# Design review: a minibinder for Gem-associated protein 6

The starting design is an 83-residue minibinder that lays its third strand along a strand of the target, Gem-associated protein 6. None of the binders here has been made or assayed, so all structures and binding effects are predictions.

Target sequence: MSEWMKKGPLEWQDYIYKEVRVTASEKNEYKGWVLTTDPVSANIVLVNFLEDDSVSITGIMGHAVQTVEAVSEGDHTVREKLMDLFMSGDCKAYSHEDLEKKKSSLKKWLEKNHIPITEEGDSKRTLCVAGVLTIDPPYGPENCSSSNEIILSRVQDLIQGHLAASQ

Starting design: SPRLRIRIIKPDGSVEEYDLALTYPYYRRFLRLVPNARLGRRYLARVFGDEELARKVFEALKRAHHYKITVKGKEITVTITLP

Computed backbone of the complex, before any changes:
């Protein structure tokens, strides 16, 4: 088990938005900006911004990682570009006030359906279900993430019902 | 409309390619596939609209050491290299 795999989610979080050099199995080497890490698998997701305005995203499986070395910090511009990758086009079209309204409305809907919800993350913008599912702005069914397929499917169905009822 | 190309590179160097149109509800999910590499077969099937392809991709991701996603406009290419 590599030193990377022995770290925990808190230590992995320290790498987010840094430029890193990753040495992996079979002498593979990667460089890029850390977009996120998977707290279960230790997978690392790197981003490279290419000259033709395309974006290259490389996922390196945690079991293949040998070393991770931070080589620079992200500045304001890089952090904004990375955050834009997380945000949907719908999110860019919404004001902060609109997103707060969507969050509150969805939270009330899920609570009405007996789903326990907490607000997590920076500025409390992420909704969390039972510590196993997250819902990010703009809070549609595609904005849910979970490794638990049963909970994910149920929450997505509830969100779809909410959107239909909001008409 | 958003397009998704999936390339699975087998150990012998051969490539399986798939080209899909993504529907709006699932387009953004594919951009977020990256933070949650443990997406299940059922979730991939919703994204692809194709259960057999979802199964192939799910199994390939479990075996791969890395994957690469290239985003250019509304075109997404996913390349999975099997060891």
């Amino acid at each position: 088990m590599s030193e990377w795999m022995k770290k925990g989610p808190l230590e992995w979080q320290d790498y987010i938005y840094k430029e890193v050099r990753v040495t992996a199995s079979e002498k593979n080497e990667y460089k890029g900006w850390v977009l996120t890490t998977d707290p279960v698998s230790a997978n690392i997701v790197l981003v490279n911004f290419l000259e033709d305005d395309s974006v290259s995203i490389t996922g390196i499986m945690g079991h293949a990682v040998q070393t991770v070395e931070a080589v620079s910090e992200g500045d304001h511009t890089v952090r904004e570009k990375l955050m834009d990758l997380f945000m949907s086009g719908d999110c860019k079209a919404y004001s902060h006030e609109d997103l707060e309204k969507k969050k509150s409305s969805l939270k009330k809907w899920l609570e009405k359906n007996h789903i326990p919800i907490t607000e997590e993350g920076d500025s409390k913008r992420t909704l969390c279900v039972a510590g196993v599912l997250t819902i990010d702005p703009p809070y549609g069914p595609e904005n849910c993430s979970s490794s638990n397929e049963i909970i994910l499917s149920r929450v997505q169905d509830l969100i779809q019902g909410h959107l239909a009822a909001s008409q | 409309s958003p397009r998704l190309r999936i390339r699975i590179i087998k150990p012998d160097g051969s490539v399986e390619e798939y080209d899909l149109a993504l529907t709006y509800p699932y387009y953004r999910r594919f951009l977020r596939l990256v933070p949650n590499a443990r997406l299940g077969r059922r979730y991939l099937a919703r994204v692809f609209g194709d259960e057999e392809l979802a199964r192939k991709v799910f199994e390939a991701l479990k075996r791969a050491h890395h994957y690469k996603i290239t985003v250019k406009g509304k075109e997404i290419t996913v390349t999975i290299t099997l060891p």

Backbone hydrogen bonds pair binder residues H65, Y67, I69 and V71 with target M61, G59, I57 and V55, respectively. At one end of this seam, binder H66 hydrogen-bonds to target Y30, and at the other, binder K72 forms a salt bridge with target D52. The binder's first helix sets R29 and P35 against target E142 and F86, while its second reaches target E149 and D157 through R41 and R46.

Each variant is compared with the parent sequence, meaning the best design up to that point.

## 1. Y43V

Y43, in the binder's second helix, only grazes target E149 and S153. Valine is predicted to leave the stability of the complex about unchanged, and the parent sequence stands. V43 makes no lasting contact, and the binder shifts, taking P35 off target F86. The tyrosine ring apparently contributes little.

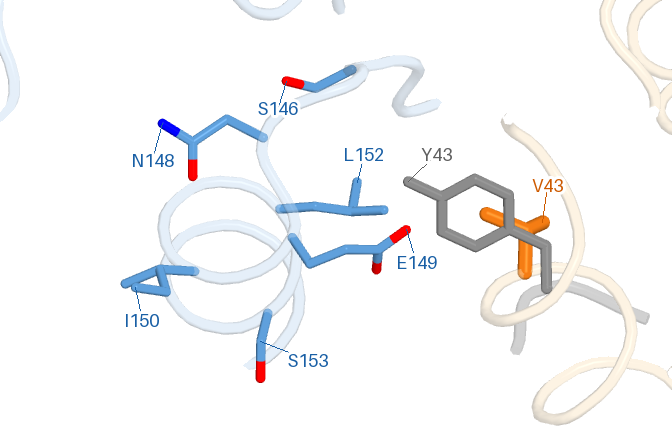
Y43V near target E149 and S153, with the old side chain in gray, the new one in orange and target residues in blue. Here and below, any dashes link polar atoms that lie close in one sampled model; the description keeps to bonds found in a majority of the models.

## 2. R28K

R28, in the binder's first helix, brushes target S88, G89 and D90. The computed effect of lysine is neutral, so arginine stays. K28 finds no steady partner on the target. Exchanging one long, positive side chain for another probably matters little where contact is so light.

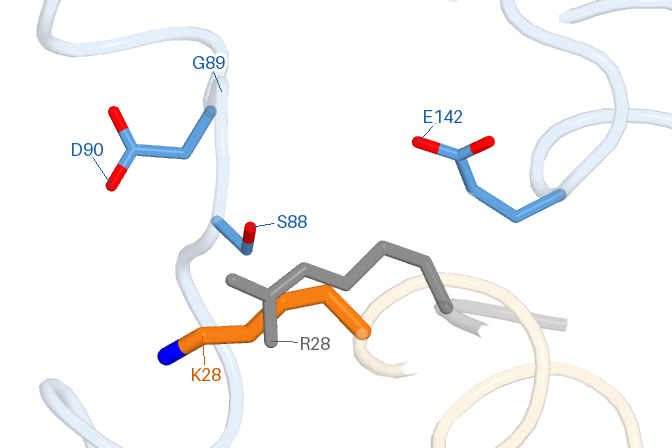
R28K beside target S88, G89, D90 and E142.

## 3. P35S

P35, further along the first helix, rests against target F86. Serine is predicted to stabilize the complex, and P35S enters the parent sequence.

S35 itself has no steady target contact, but the binder repositions. Its Y24 meets target S88 and its R28 hydrogen-bonds to the backbone of target F86, while R29 leaves target E142. Proline restricts the backbone and lacks an amide hydrogen, so replacing it may let the helix settle more favorably.

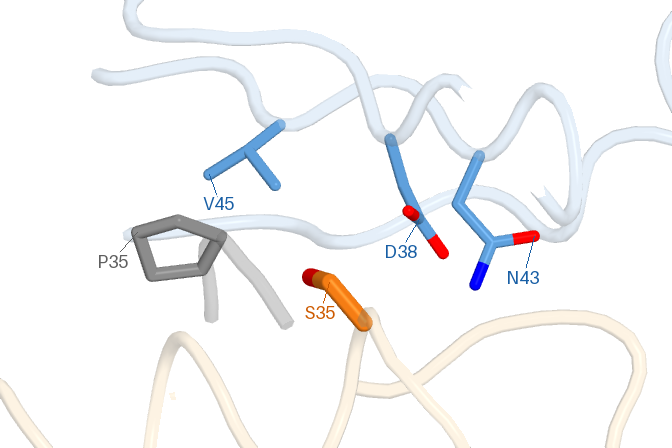
P35S with the old binder superimposed on the new pose, alongside target D38, N43 and V45.

## 4. I69K

I69 sits in the middle of the binder's pairing strand, its backbone bonded to that of target I57. Lysine here is predicted to destabilize the complex severely and is not kept.

K69 retains the backbone pairing and lies against I57. The binder moves, bringing R38 to target S147 and pulling Y24 from target S88. The likely cost is a charged group next to a hydrophobic side chain, where it would lose water without gaining a countercharge.

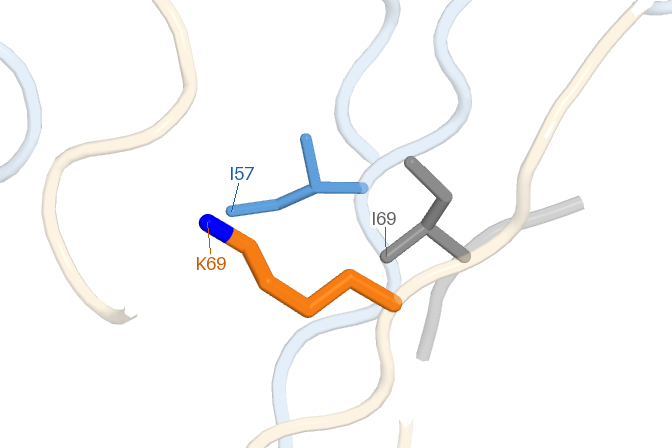
I69K opposite target I57.

## 5. I69W

The same isoleucine, paired with target I57, now becomes tryptophan. A large destabilization is predicted, and I69 remains. The model cannot place this binder reliably, so there are no new contacts to interpret. One plausible inference is that the indole is too bulky for the seam, and that hydrophobicity alone is not enough.

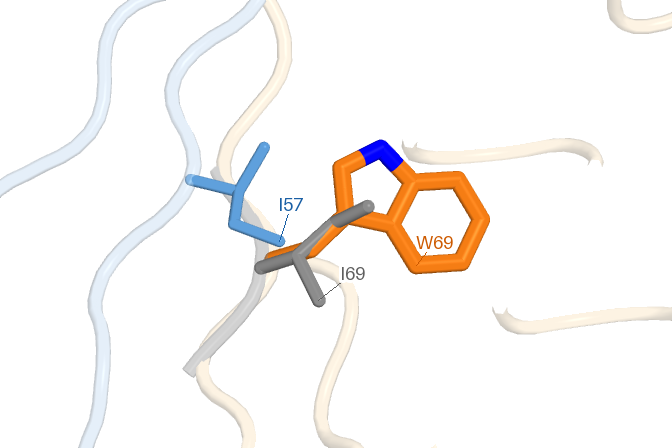
I69W shown with target I57.

## 6. Y67N

Binder Y67 pairs with target G59 through its backbone and also lies over G59 and M61. With asparagine, the complex is predicted to be strongly destabilized, so the parent sequence keeps tyrosine.

N67 preserves the backbone pairing but loses the packing. In the altered pose, binder H65 meets target H63, while binder Y24 and R28 let go of target S88 and F86. Glycine leaves an open patch on a sheet that an aromatic ring from the next strand can cover, and asparagine is probably too short and polar to do so.

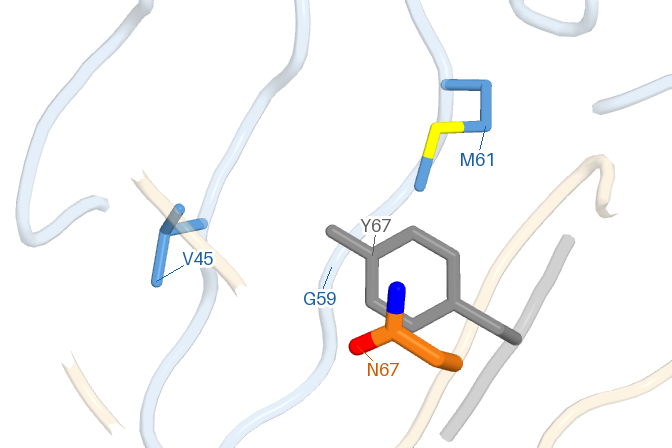
Y67N across from target V45, G59 and M61.

## 7. T70I

T70, on the binder's pairing strand, makes only glancing contact with target V55. The mutation to isoleucine is predicted to stabilize the complex and is carried forward with P35S.

I70 sits against target S56, although binder Y24 loses touch with target S88. Isoleucine keeps the beta-branched shape that suits a strand and offers more nonpolar surface than threonine, which may close the seam more snugly.

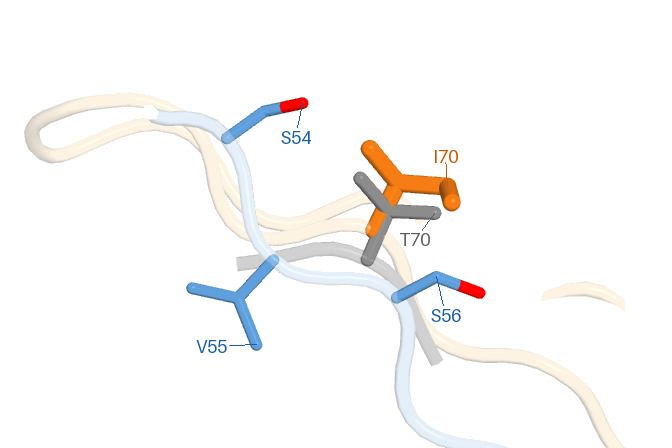
T70I next to target S54, V55 and S56.

## 8. S35R

In the model of the current parent sequence, binder S35 lies against target F86. Arginine brings a predicted stabilization of the complex and joins I70 in the parent sequence.

R35 runs along target L35 and hydrogen-bonds to the backbone of target L82, M83 and L85. The binder also adjusts so that its V71 meets target F86. The guanidinium group probably caps carbonyls exposed at the end of a target helix, while the aliphatic stem supplies packing. Together these seem to outweigh the nearby positive charge of target R125.

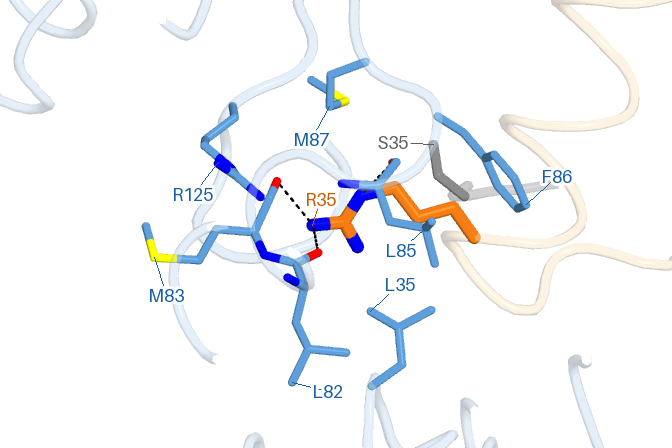
S35R among target L35, L82, M83, L85, F86 and R125.

## 9. R35M

Binder R35, which touches target L35 and bonds to the backbone of L82, M83 and L85, becomes methionine. This is predicted to destabilize the complex, and arginine is retained.

M35 nestles against target L35, L85 and F86, but the hydrogen bonds are gone, and a change in pose separates binder V71 from F86. Since a long nonpolar side chain does not match arginine, the polar tip probably accounts for part of the benefit.

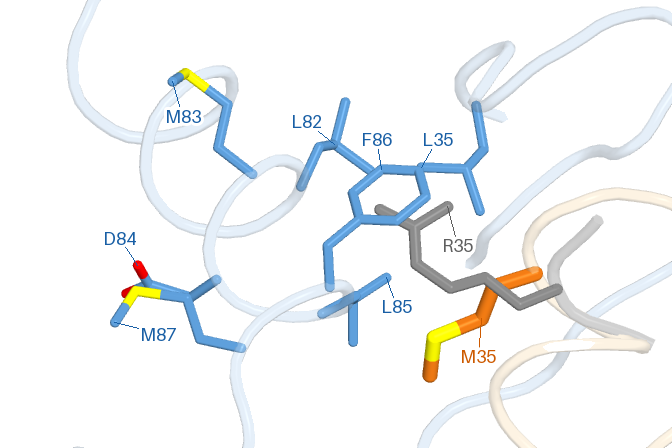
R35M amid target L35, L82, M83, L85 and F86.

## 10. H65E

H65, in the binder loop leading into the pairing strand, shares a backbone hydrogen bond with target M61 and leans on A64. Predicted stability is much the same with glutamate, which is not adopted.

E65 keeps those contacts, touches target A24 and hydrogen-bonds to target N28 and Y30, while binder H66 gains contact with target I60. The new bonds may only repay the cost of drawing a carboxylate out of water.

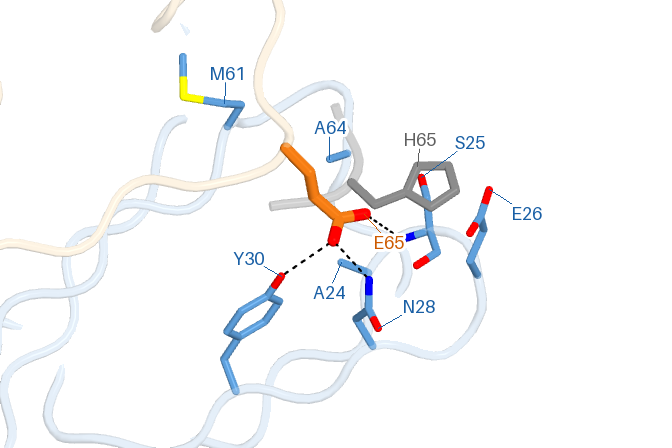
H65E with target A24, N28, Y30, M61 and A64.

## 11. Y67M

Methionine replaces binder Y67, which covers target G59 and M61. The variant is predicted to destabilize the complex and is set aside.

M67 holds only the backbone pairing with G59. The binder moves so that its A37 engages target D38 and N43, while R35 loses its bond to target M83. A flexible nonpolar chain seems an incomplete substitute for a flat ring over this glycine.

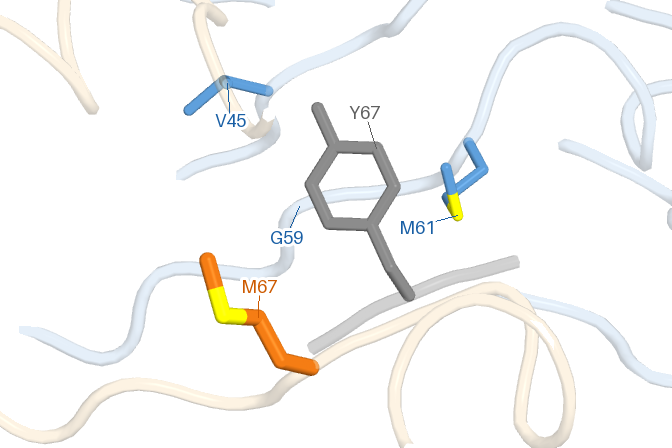
Y67M facing target V45, G59 and M61.

## 12. K68V

K68, on the binder's pairing strand, skims target S56, I57 and T58. Valine is predicted neither to stabilize nor to destabilize the complex appreciably, and lysine stays. V68 touches the same residues just as lightly, which suggests that a strand-favoring side chain adds little here without new packing.

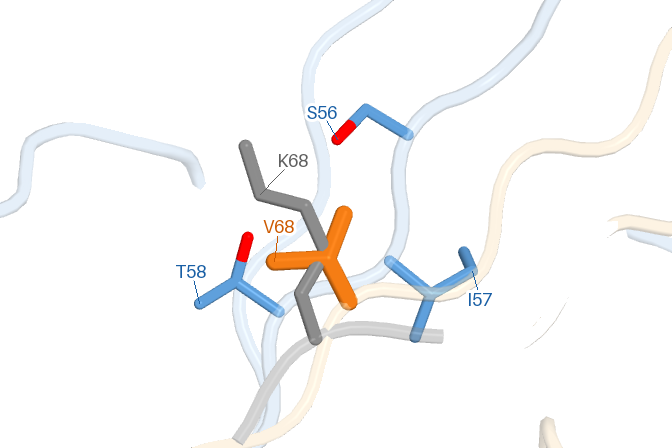
K68V alongside target S56, I57 and T58.

## 13. Y67K

Binder Y67, lying across target G59 and M61, is changed to lysine. The prediction is a sharply destabilized complex, so the parent sequence is unchanged.

K67 maintains the backbone bond but none of the packing. As the binder shifts, its first helix also loses contacts: L31 with target F86, V34 with target I57, and R35 with target L35. Like asparagine and methionine, lysine lacks the ring, and its charge probably adds a penalty on this nonpolar patch.

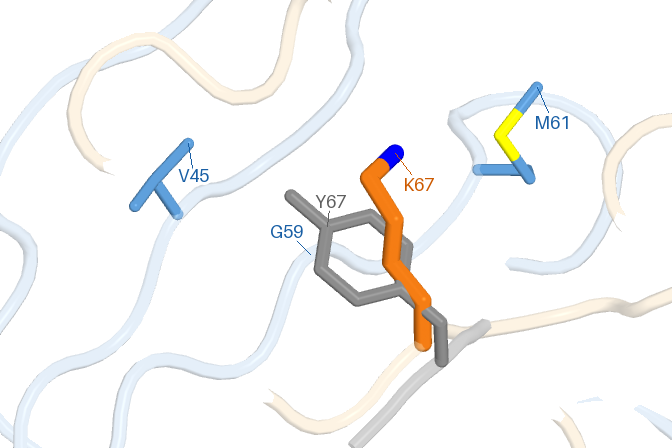
Y67K near target V45, G59 and M61.

## 14. K68I

Binder K68, in marginal contact with target S56, I57 and T58, becomes isoleucine. Modelled stability hardly moves, and the mutation is not carried forward. I68 engages those residues no more closely than lysine or valine does, so the interface appears to depend little on this side chain.

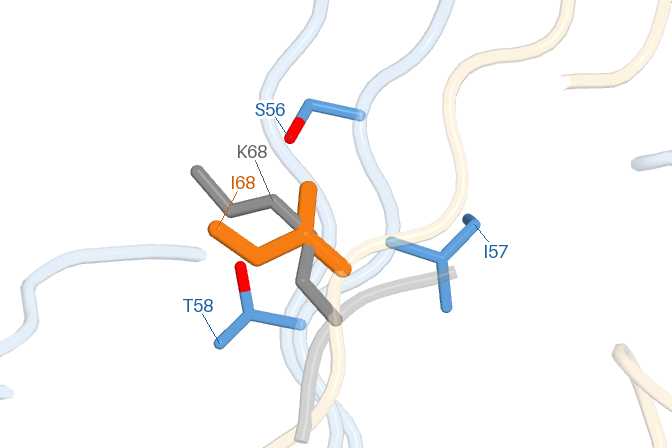
K68I beside target S56, I57 and T58.

## 15. V34I

V34, in the binder's first helix, presses against target I57. Isoleucine is predicted to give a complex of similar stability, and valine is kept. I34 holds the same contact, so there seems to be room for the extra carbon. Binder R35 gains a salt bridge with target D122, and the contacts do not explain why this brings no net benefit.

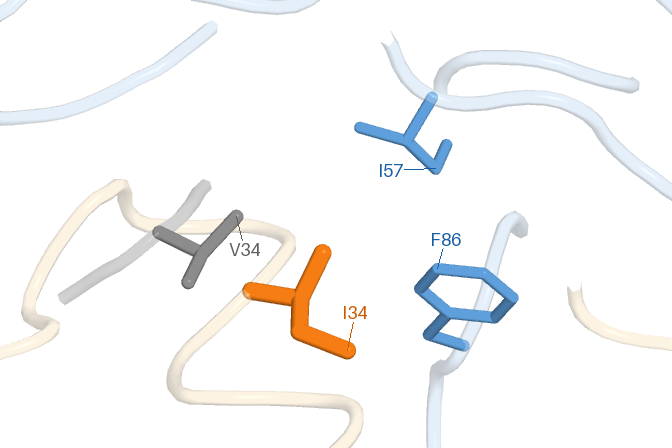
V34I with target I57 and F86.

## The final design and what the target favors

The best design is variant 8, which differs from the start by P35R/T70I, with position 35 passing through serine. Together these mutations are predicted to stabilize the complex greatly, and the interface is modelled with confidence.

Final design: SPRLRIRIIKPDGSVEEYDLALTYPYYRRFLRLVRNARLGRRYLARVFGDEELARKVFEALKRAHHYKIIVKGKEITVTITLP

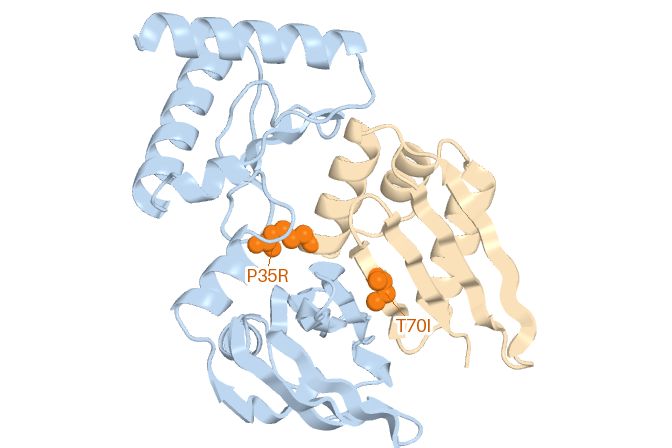
The whole final complex, with the target in pale blue, the binder in pale orange and the side chains of P35R/T70I as orange spheres.

The predictions favor a binder that pairs a strand with target V55 through M61 and fits its side chains to that surface. Binder position 67 does best with tyrosine, whose ring covers target G59 and M61. Position 69 favors a moderately sized hydrophobic residue, isoleucine, against target I57, and isoleucine at 70 adds packing with target S56. Binder H66 and K72 hold target Y30 and D52 at the ends of the seam, though no variant probes them.

The binder's first helix supplies the other anchor. Arginine is favored at 35, where it reaches the target backbone at L82, M83 and L85, while binder L31 and V34 provide nonpolar contact with target F86 and I57. Binder R32 and R38 form salt bridges with target D136 and E120, whose individual value is unknown.

The predictions argue most strongly against asparagine or lysine at binder position 67 and against lysine or tryptophan at 69. Methionine is also disfavored at both 35 and 67. The mutations tried at 28, 34, 43, 65 and 68 are tolerated but offer no clear predicted gain.